Engineer: The target is damage-inducible protein DinB: MTPSDSPRAHPLAAHFTAMARNNAWSNLRLYRACLTLTDAAFAERRVSFFPSLQLTLNHILLVDRYYFDALIGGGEGLTIFDNELPYPRAADLWDAQARSDQQLLAFCESLADADLRREVQIDRGPAVGVQREDVGSVLPHVFIHQIHHRGQVHAMLSGTSAAPPQLDEFFLAADAPLRAAELRDLERMRGPRWAALP

The starting minibinder is: GLTIAERARRALRAADDEDDEEDLEILADFFEALERGDRSVDFGSSSPLYEAFAARRRLYERAVERGDESLIELFKEIFARLSPLV

In silico complex, binder last:
């Protein structure tokens, strides 16, 4: 993020764009590590709450889809969870996660601060009903959820042939040149291929 | 129609496997409380939410292994209700 020539403050919406870029960058690094593993190692049972890299990363994607659906008023709600393992293979899962990350980034790029108060209706099922939130509350919840579960993935990678990647740097200006190539990679991934995916 | 809590309690009464009985009791208690509006079960600092999710996963795996279609359907529905909470 480059400092603005505008007086003094970054709009809060611009901060969410930065978080969405961090999210896409973190997933790029994490999936590049996971893609060096065999399908068997990706699915292997390990000590974690979701007991494999495969299950944990599919959970992240499903929850991302669930909240993104709510943010755009898509109406799918809980049916997003009908298939708990939509992508057994890491390569297919990365393609789906990368598309999801770019959709979320584009959504954040479209926001003005006033949009952060817009109501979001979250389908919690018959027992709880519809939970009403706003965009400014849902976005940090999604980012915290992803960070939480990526930490589980990062820990499990220590038991594999893939080294856990560095994920805990993104916002310090001195380090921006070190991540620039990866951000250009992500920008190239936003082309027509992403628009044509199902 | 029966609520998830009622279906879990019904499955518990029909269970003949000790591990199923333990795990189904966890789910039945959780959903009974959730359906009453008790926020300590999904938000409290000692919430059994993660225990309930893990119990559902164990039950689902056993139901799939046995080919028990009615339990498989119940646990798919429970998965959808719990997943956004974890």
């Amino acid at each position: 993020m480059t400092p603005s020539d505008s007086p003094r403050a970054h709009p809060l919406a611009a901060h969410f764009t930065a978080m969405a870029r961090n999210n896409a960058w973190s997933n790029l690094r994490l999936y590049r590590a996971c893609l060096t593993l065999t399908d068997a190692a990706f699915a292997e049972r390990r000590v974690s709450f979701f007991p494999s890299l495969q299950l944990t990363l599919n959970h992240i994607l499903l929850v991302d889809r669930y909240y993104f659906d709510a943010l755009i008023g898509g109406g799918e709600g809980l049916t997003i969870f009908d298939n708990e393992l939509p992508y057994p293979r890491a390569a297919d899962l990365w393609d789906a996660q990368a598309r999801s990350d770019q959709q979320l980034l584009a959504f954040c790029e479209s926001l003005a601060d006033a949009d952060l108060r817009r109501e979001v209706q979250i389908d919690r099922g018959p027992a709880v009903g519809v939970q009403r939130e706003d965009v400014g509350s849902v976005l940090p919840h999604v980012f915290i959820h992803q960070i939480h579960h990526r930490g589980q993935v990062h820990a499990m990678l220590s038991g594999t042939s893939a080294a856990p990647p560095q994920l805990d740097e993104f916002f310090l200006a001195a380090d921006a040149p070190l991540r620039a190539a990866e951000l250009r990679d992500l920008e190239r991934m936003r082309g027509p291929r992403w628009a044509a995916l199902p | 129609g029966l609520t998830i809590a009622e279906r879990a309690r019904r499955a518990l009464r029909a269970a003949d496997d000790e591990d199923d009985e333990e795990d189904l009791e966890i789910l039945a208690d959780f959903f009974e409380a959730l359906e009453r509006g008790d926020r300590s079960v999904d938000f409290g600092s000692s919430s059994p939410l993660y225990e309930a999710f893990a119990a559902r996963r164990r039950l689902y795996e056993r139901a799939v292994e046995r080919g028990d279609e009615s339990l498989i359907e119940l646990f798919k529905e429970i998965f959808a209700r719990l997943s956004p909470l974890v």

Analyst: Every structure and effect discussed here is predicted, and none is measured.

Engineer: Is L85->T expected to increase the binder's affinity for the target?

Analyst: No, a large decrease is expected, so the starting design remains our template. Binder L85, in helix 5, has no stable target contact, yet with threonine the binder cannot be placed reliably. The contacts don't explain this.

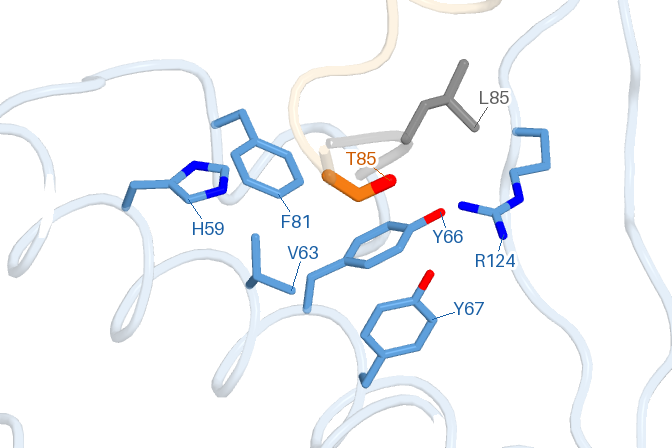
L85->T near target Y66, Y67 and F81, with the old side chain gray, the new one orange and target residues blue. Here and below, any dashes link polar atoms that lie close in one sampled model; a bond that most other predictions lack is treated as absent in the text.

Engineer: Does S83->V sacrifice binding strength?

Analyst: Yes, much of the predicted strength goes. Serine and valine both rest against target F81 from helix 5. Valine's branched side chain may suit the helix or the available space poorly.

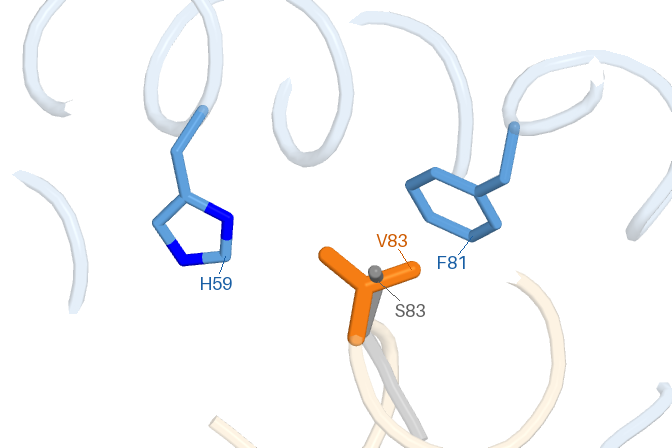
S83->V beside target H59 and F81.

Engineer: Do R81->F, S83->L and P84->I together weaken or strengthen the grip?

Analyst: They weaken the predicted grip sharply. In the template, these helix 5 residues touch target G125, P126, F81 and Y66. The variant has no dependable binding position, perhaps from crowding, though no single change can be blamed.

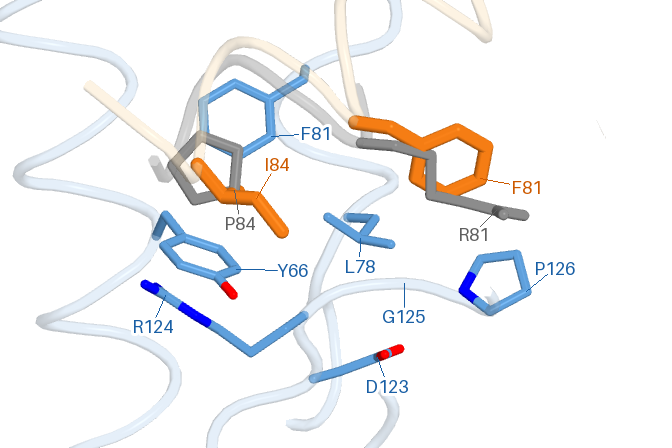
P84->I and R81->F near target Y66, F81, G125 and P126.

Engineer: What's the verdict on R57->K, P84->V and V86->Q?

Analyst: Unfavourable, with weaker predicted binding. In binder helix 4, K57 loses arginine's contact with target P51. Binder V84 still meets target Y66 and F81, while the terminal Q86 adds a hydrogen bond to target H148. The gains apparently fail to cover the costs.

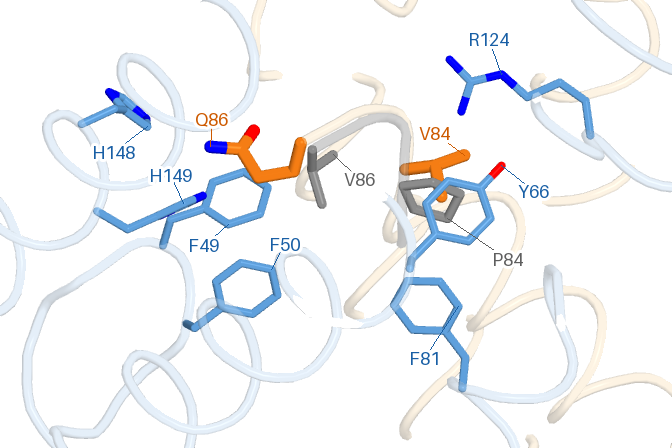
V86->Q and P84->V near target F49, F50, Y66, F81 and H148.

Engineer: Tag the P84->R variant as better, worse or a tie.

Analyst: Far worse, by prediction. Proline sits against target Y66 and F81, whereas arginine leaves the binder's placement uncertain. A long, charged side chain probably fits badly beside those rings.

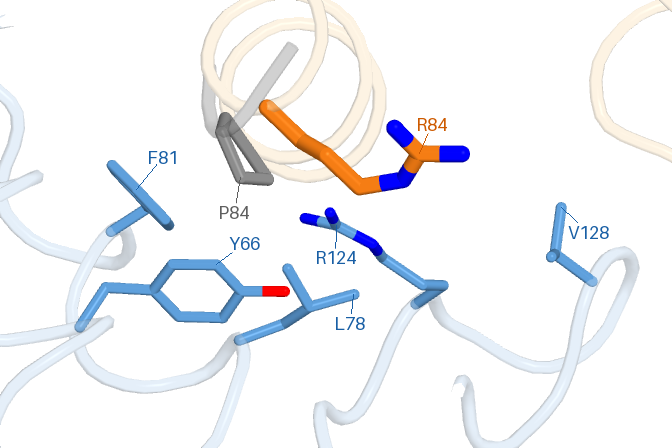
P84->R near target Y66, F81 and R124.

Engineer: Would F79->D tighten or loosen the grip?

Analyst: Loosen it greatly, in the model. Binder F79, in helix 5, lies against target F81 and E84. Aspartate gives up that packing and brings a negative charge close to E84, which likely repels it.

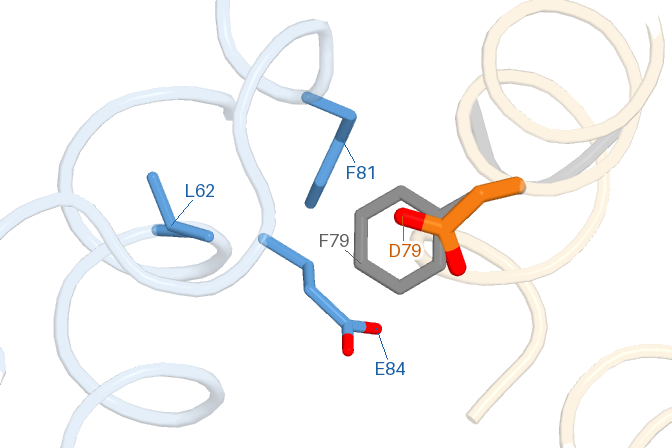
F79->D beside target L62, F81 and E84.

Engineer: Are F53->M, R81->Q and P84->A expected to increase affinity?

Analyst: Yes, an increase is expected, and all three enter the template. Binder M53, in helix 4, still touches target F49 and F50, and Q81 keeps target P126 but loses G125. Binder A84 keeps target Y66, loses F81 and gains a backbone hydrogen bond to R124. That bond may help, though this step doesn't isolate it. Binder V86 also loses its links to target F49 and H149.

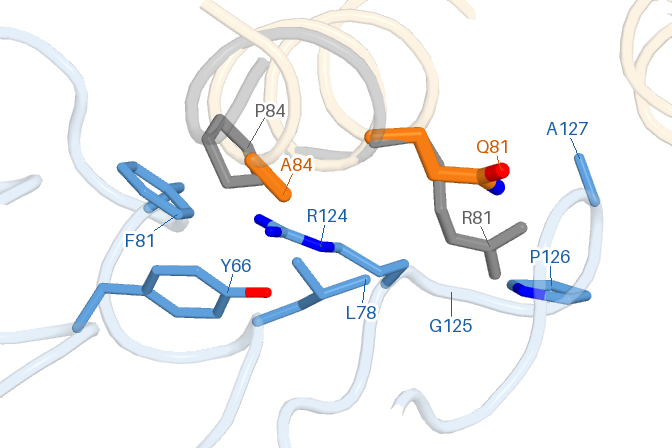
P84->A and R81->Q near target Y66, R124 and P126.

Engineer: Does F79->R sacrifice binding strength?

Analyst: Yes, predicted strength drops, so binder F79 stays. Arginine forms a salt bridge with target E84 and hydrogen bonds to the backbone of target F81 and D82. These seem a poor trade for phenylalanine's ring packing, perhaps because polar groups must shed water to pair.

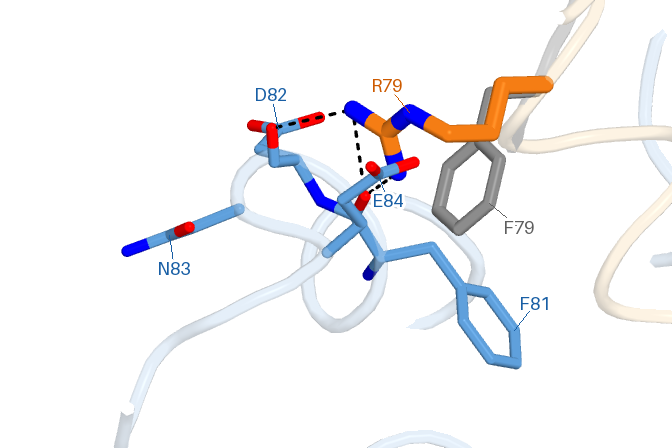
F79->R beside target F81, D82 and E84.

Engineer: Does A80->P weaken or strengthen the grip?

Analyst: Neither; the predicted grip is essentially unchanged. Binder A80, in helix 5, only grazes target L78 and F81, while proline meets them more fully. Helix strain may cancel that gain. The template keeps alanine.

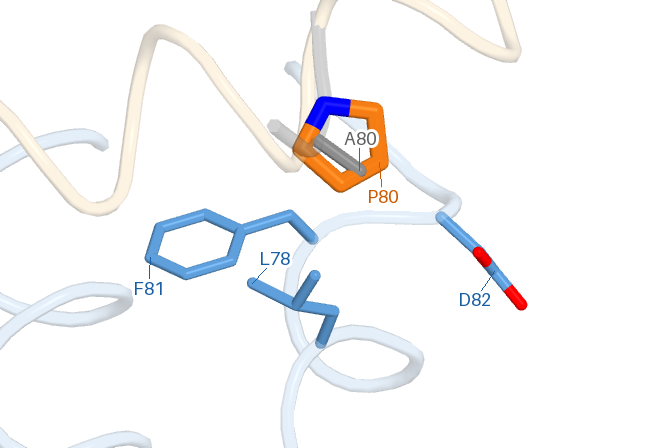
A80->P beside target L78, F81 and D82.

Engineer: What's the verdict on F31->Y, Y50->E and A84->K?

Analyst: Very unfavourable, with much weaker predicted binding and no credible docked arrangement. Binder F31, in helix 2, has no persistent contact in the template, but Y50, in helix 4, leans on target F49, and A84 meets target Y66 and R124. Charge at either of those two sites could be responsible.

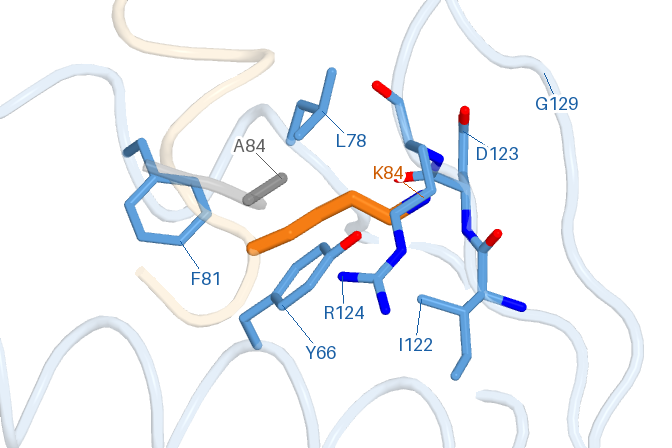
A84->K near target Y66, F81 and R124, with the variant laid onto the template's pose.

Engineer: Tag L34->I with V41->A and Q81->A as better, worse or a tie.

Analyst: A predicted tie, so the template stands. In binder helix 2, I34 only brushes target A127 and V128, where leucine packs. Binder A81 loses target P126, and position 41, in helix 3, has no lasting contact either way. New contacts from binder A84 to target Y66 and L78 may compensate.

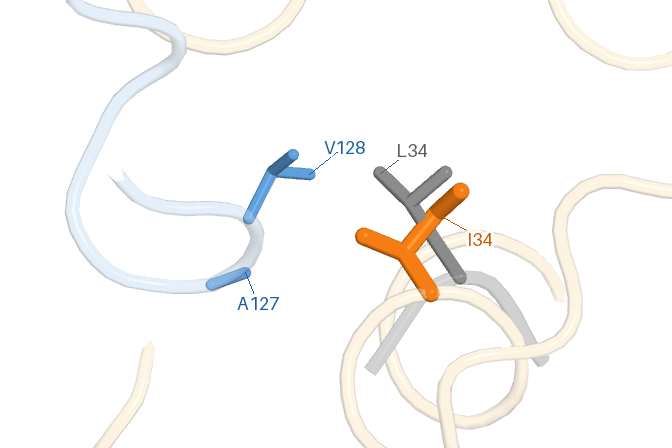
L34->I beside target A127 and V128.

Engineer: Would R56->Q tighten or loosen the grip?

Analyst: Loosen it, the prediction says. Binder R56, in helix 4, forms a salt bridge with target E84. Neutral glutamine holds no regular contact, which suggests that the charge pairing matters.

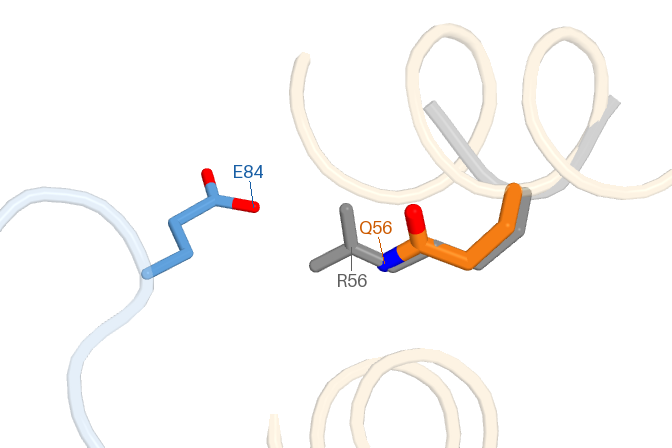
R56->Q beside target E84.

Engineer: Are Y50->W, R56->Q and E61->Y expected to increase affinity?

Analyst: No, a large decrease is expected. Binder W50 keeps the contact with target F49, but helix 4 loses its salt bridges from R56 to target E84 and from E61 to target R45. The drop exceeds that of R56->Q alone, so one or both other changes probably add harm.

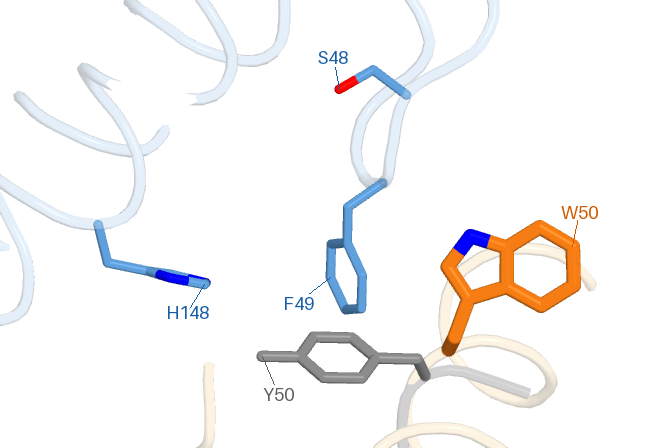
Y50->W beside target S48, F49 and H148.

Engineer: Does A84->L sacrifice binding strength?

Analyst: Yes, computed strength falls. Leucine keeps the backbone bond to target R124 and adds packing with target L78, F81 and R124, but binder E61 loses its bridge to target R45. The extra bulk may shift how the binder sits.

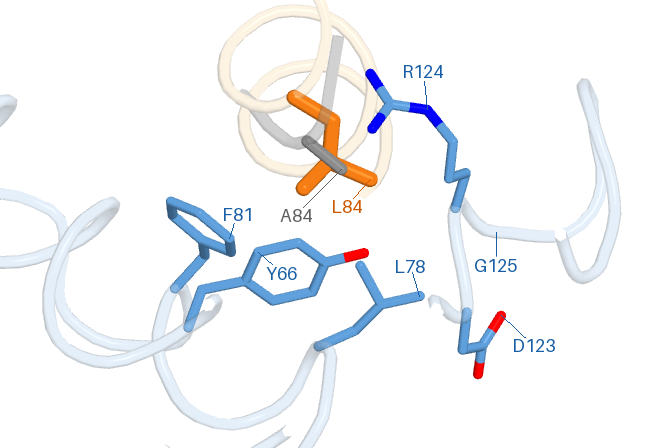
A84->L among target Y66, L78, F81 and R124.

Engineer: Do L34->F, R56->N and F79->K weaken or strengthen the grip?

Analyst: They weaken it severely in the model, leaving no trustworthy placement. The original residues engage target A127, V128, E84 and F81. Earlier steps suggest that replacing binder R56 and F79 is costly, but each change's share is unknown.

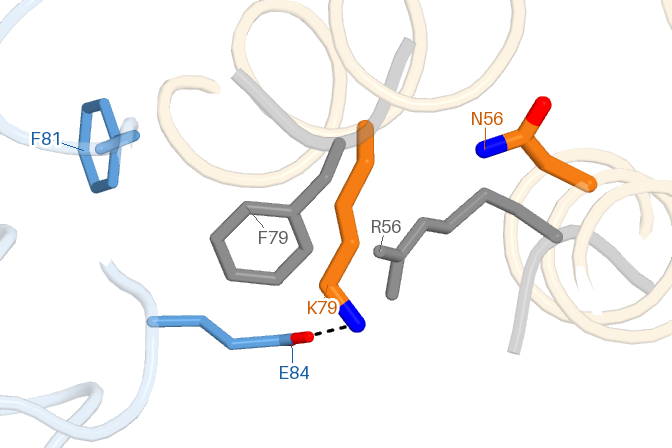
F79->K and R56->N near target F81 and E84.

Engineer: What's the verdict on F75->A?

Analyst: Favourable: predicted binding improves, and the change joins the template. Neither residue at this helix 5 position contacts the target consistently. However, binder A84 gains a backbone hydrogen bond to target Y66 and packing with L78. The effect seems indirect, perhaps letting the helix settle differently.

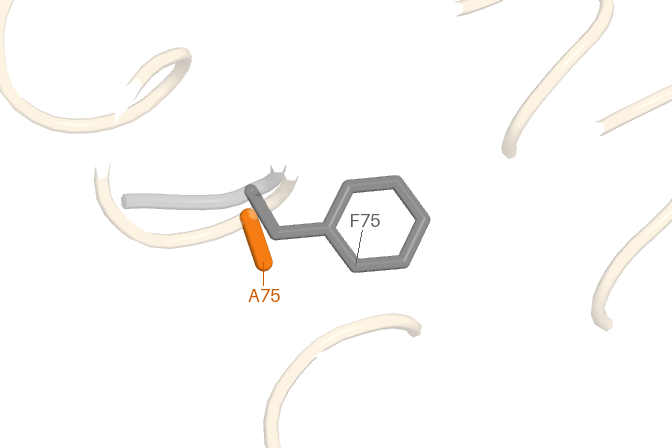
F75->A, with no target residue close enough to be drawn.

Engineer: Tag the A84->I variant as better, worse or a tie.

Analyst: Worse, as modelled, so alanine stays. Isoleucine reaches target F81 but loses the backbone bond to target Y66. Binder V86 trades its backbone bonds to target Y67 and R124 for other contacts, and binder Q81 leaves target P126. Bulk here appears to displace the binder's tail.

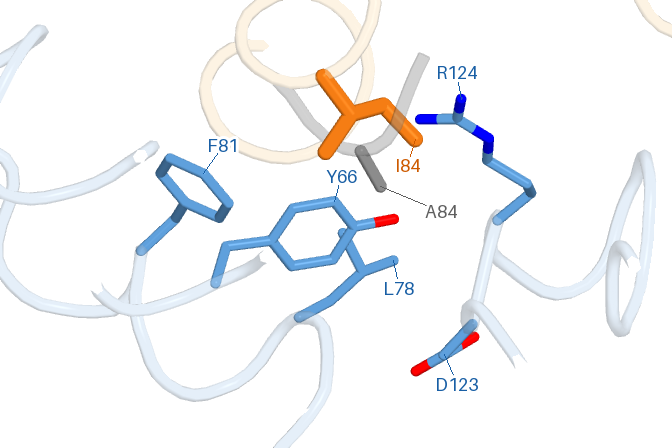
A84->I among target Y66, L78, F81 and R124.

Engineer: Which design is best overall?

Analyst: The one carrying F53->M, F75->A, R81->Q and P84->A, which has a confidently modelled interface and is predicted to bind far better than the start: GLTIAERARRALRAADDEDDEEDLEILADFFEALERGDRSVDFGSSSPLYEAMAARRRLYERAVERGDESLIELAKEIFAQLSALV

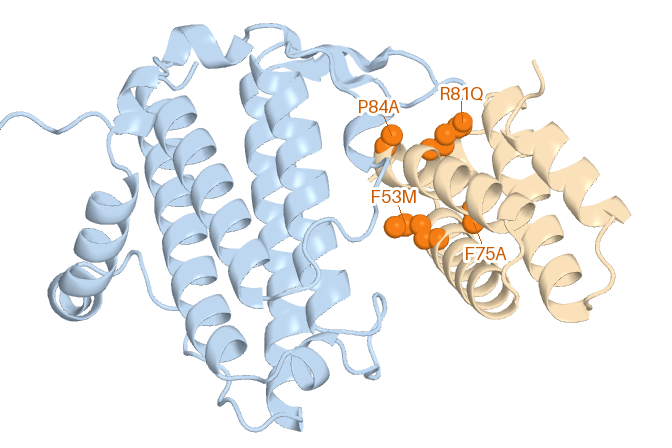
The final complex, with the target pale blue, the binder pale orange and side chains that differ from the start as orange spheres.

Engineer: What does this target want from a binder?

Analyst: The predictions favour a small residue at binder position 84, where alanine fits against target Y66, L78 and R124 and its backbone bonds to Y66 and R124. They favour aromatic F79 against target L62, F81 and E84, and complementary charges on helix 4: R56 for target E84 and probably E61 for target R45.

Around these, binder Y50 and M53 offer hydrophobic surface to the target's F49 and F50 patch, L34 covers target A127 and V128, and the backbone of V86 bonds to target Y67, R124 and H141. Alanine is preferred to phenylalanine at binder position 75, despite having no stable target contact.

On the binder, the predictions argue against bulk or positive charge at 84, either charge at 79, valine for S83 and threonine for L85. Added contacts alone are no guarantee of better predicted binding.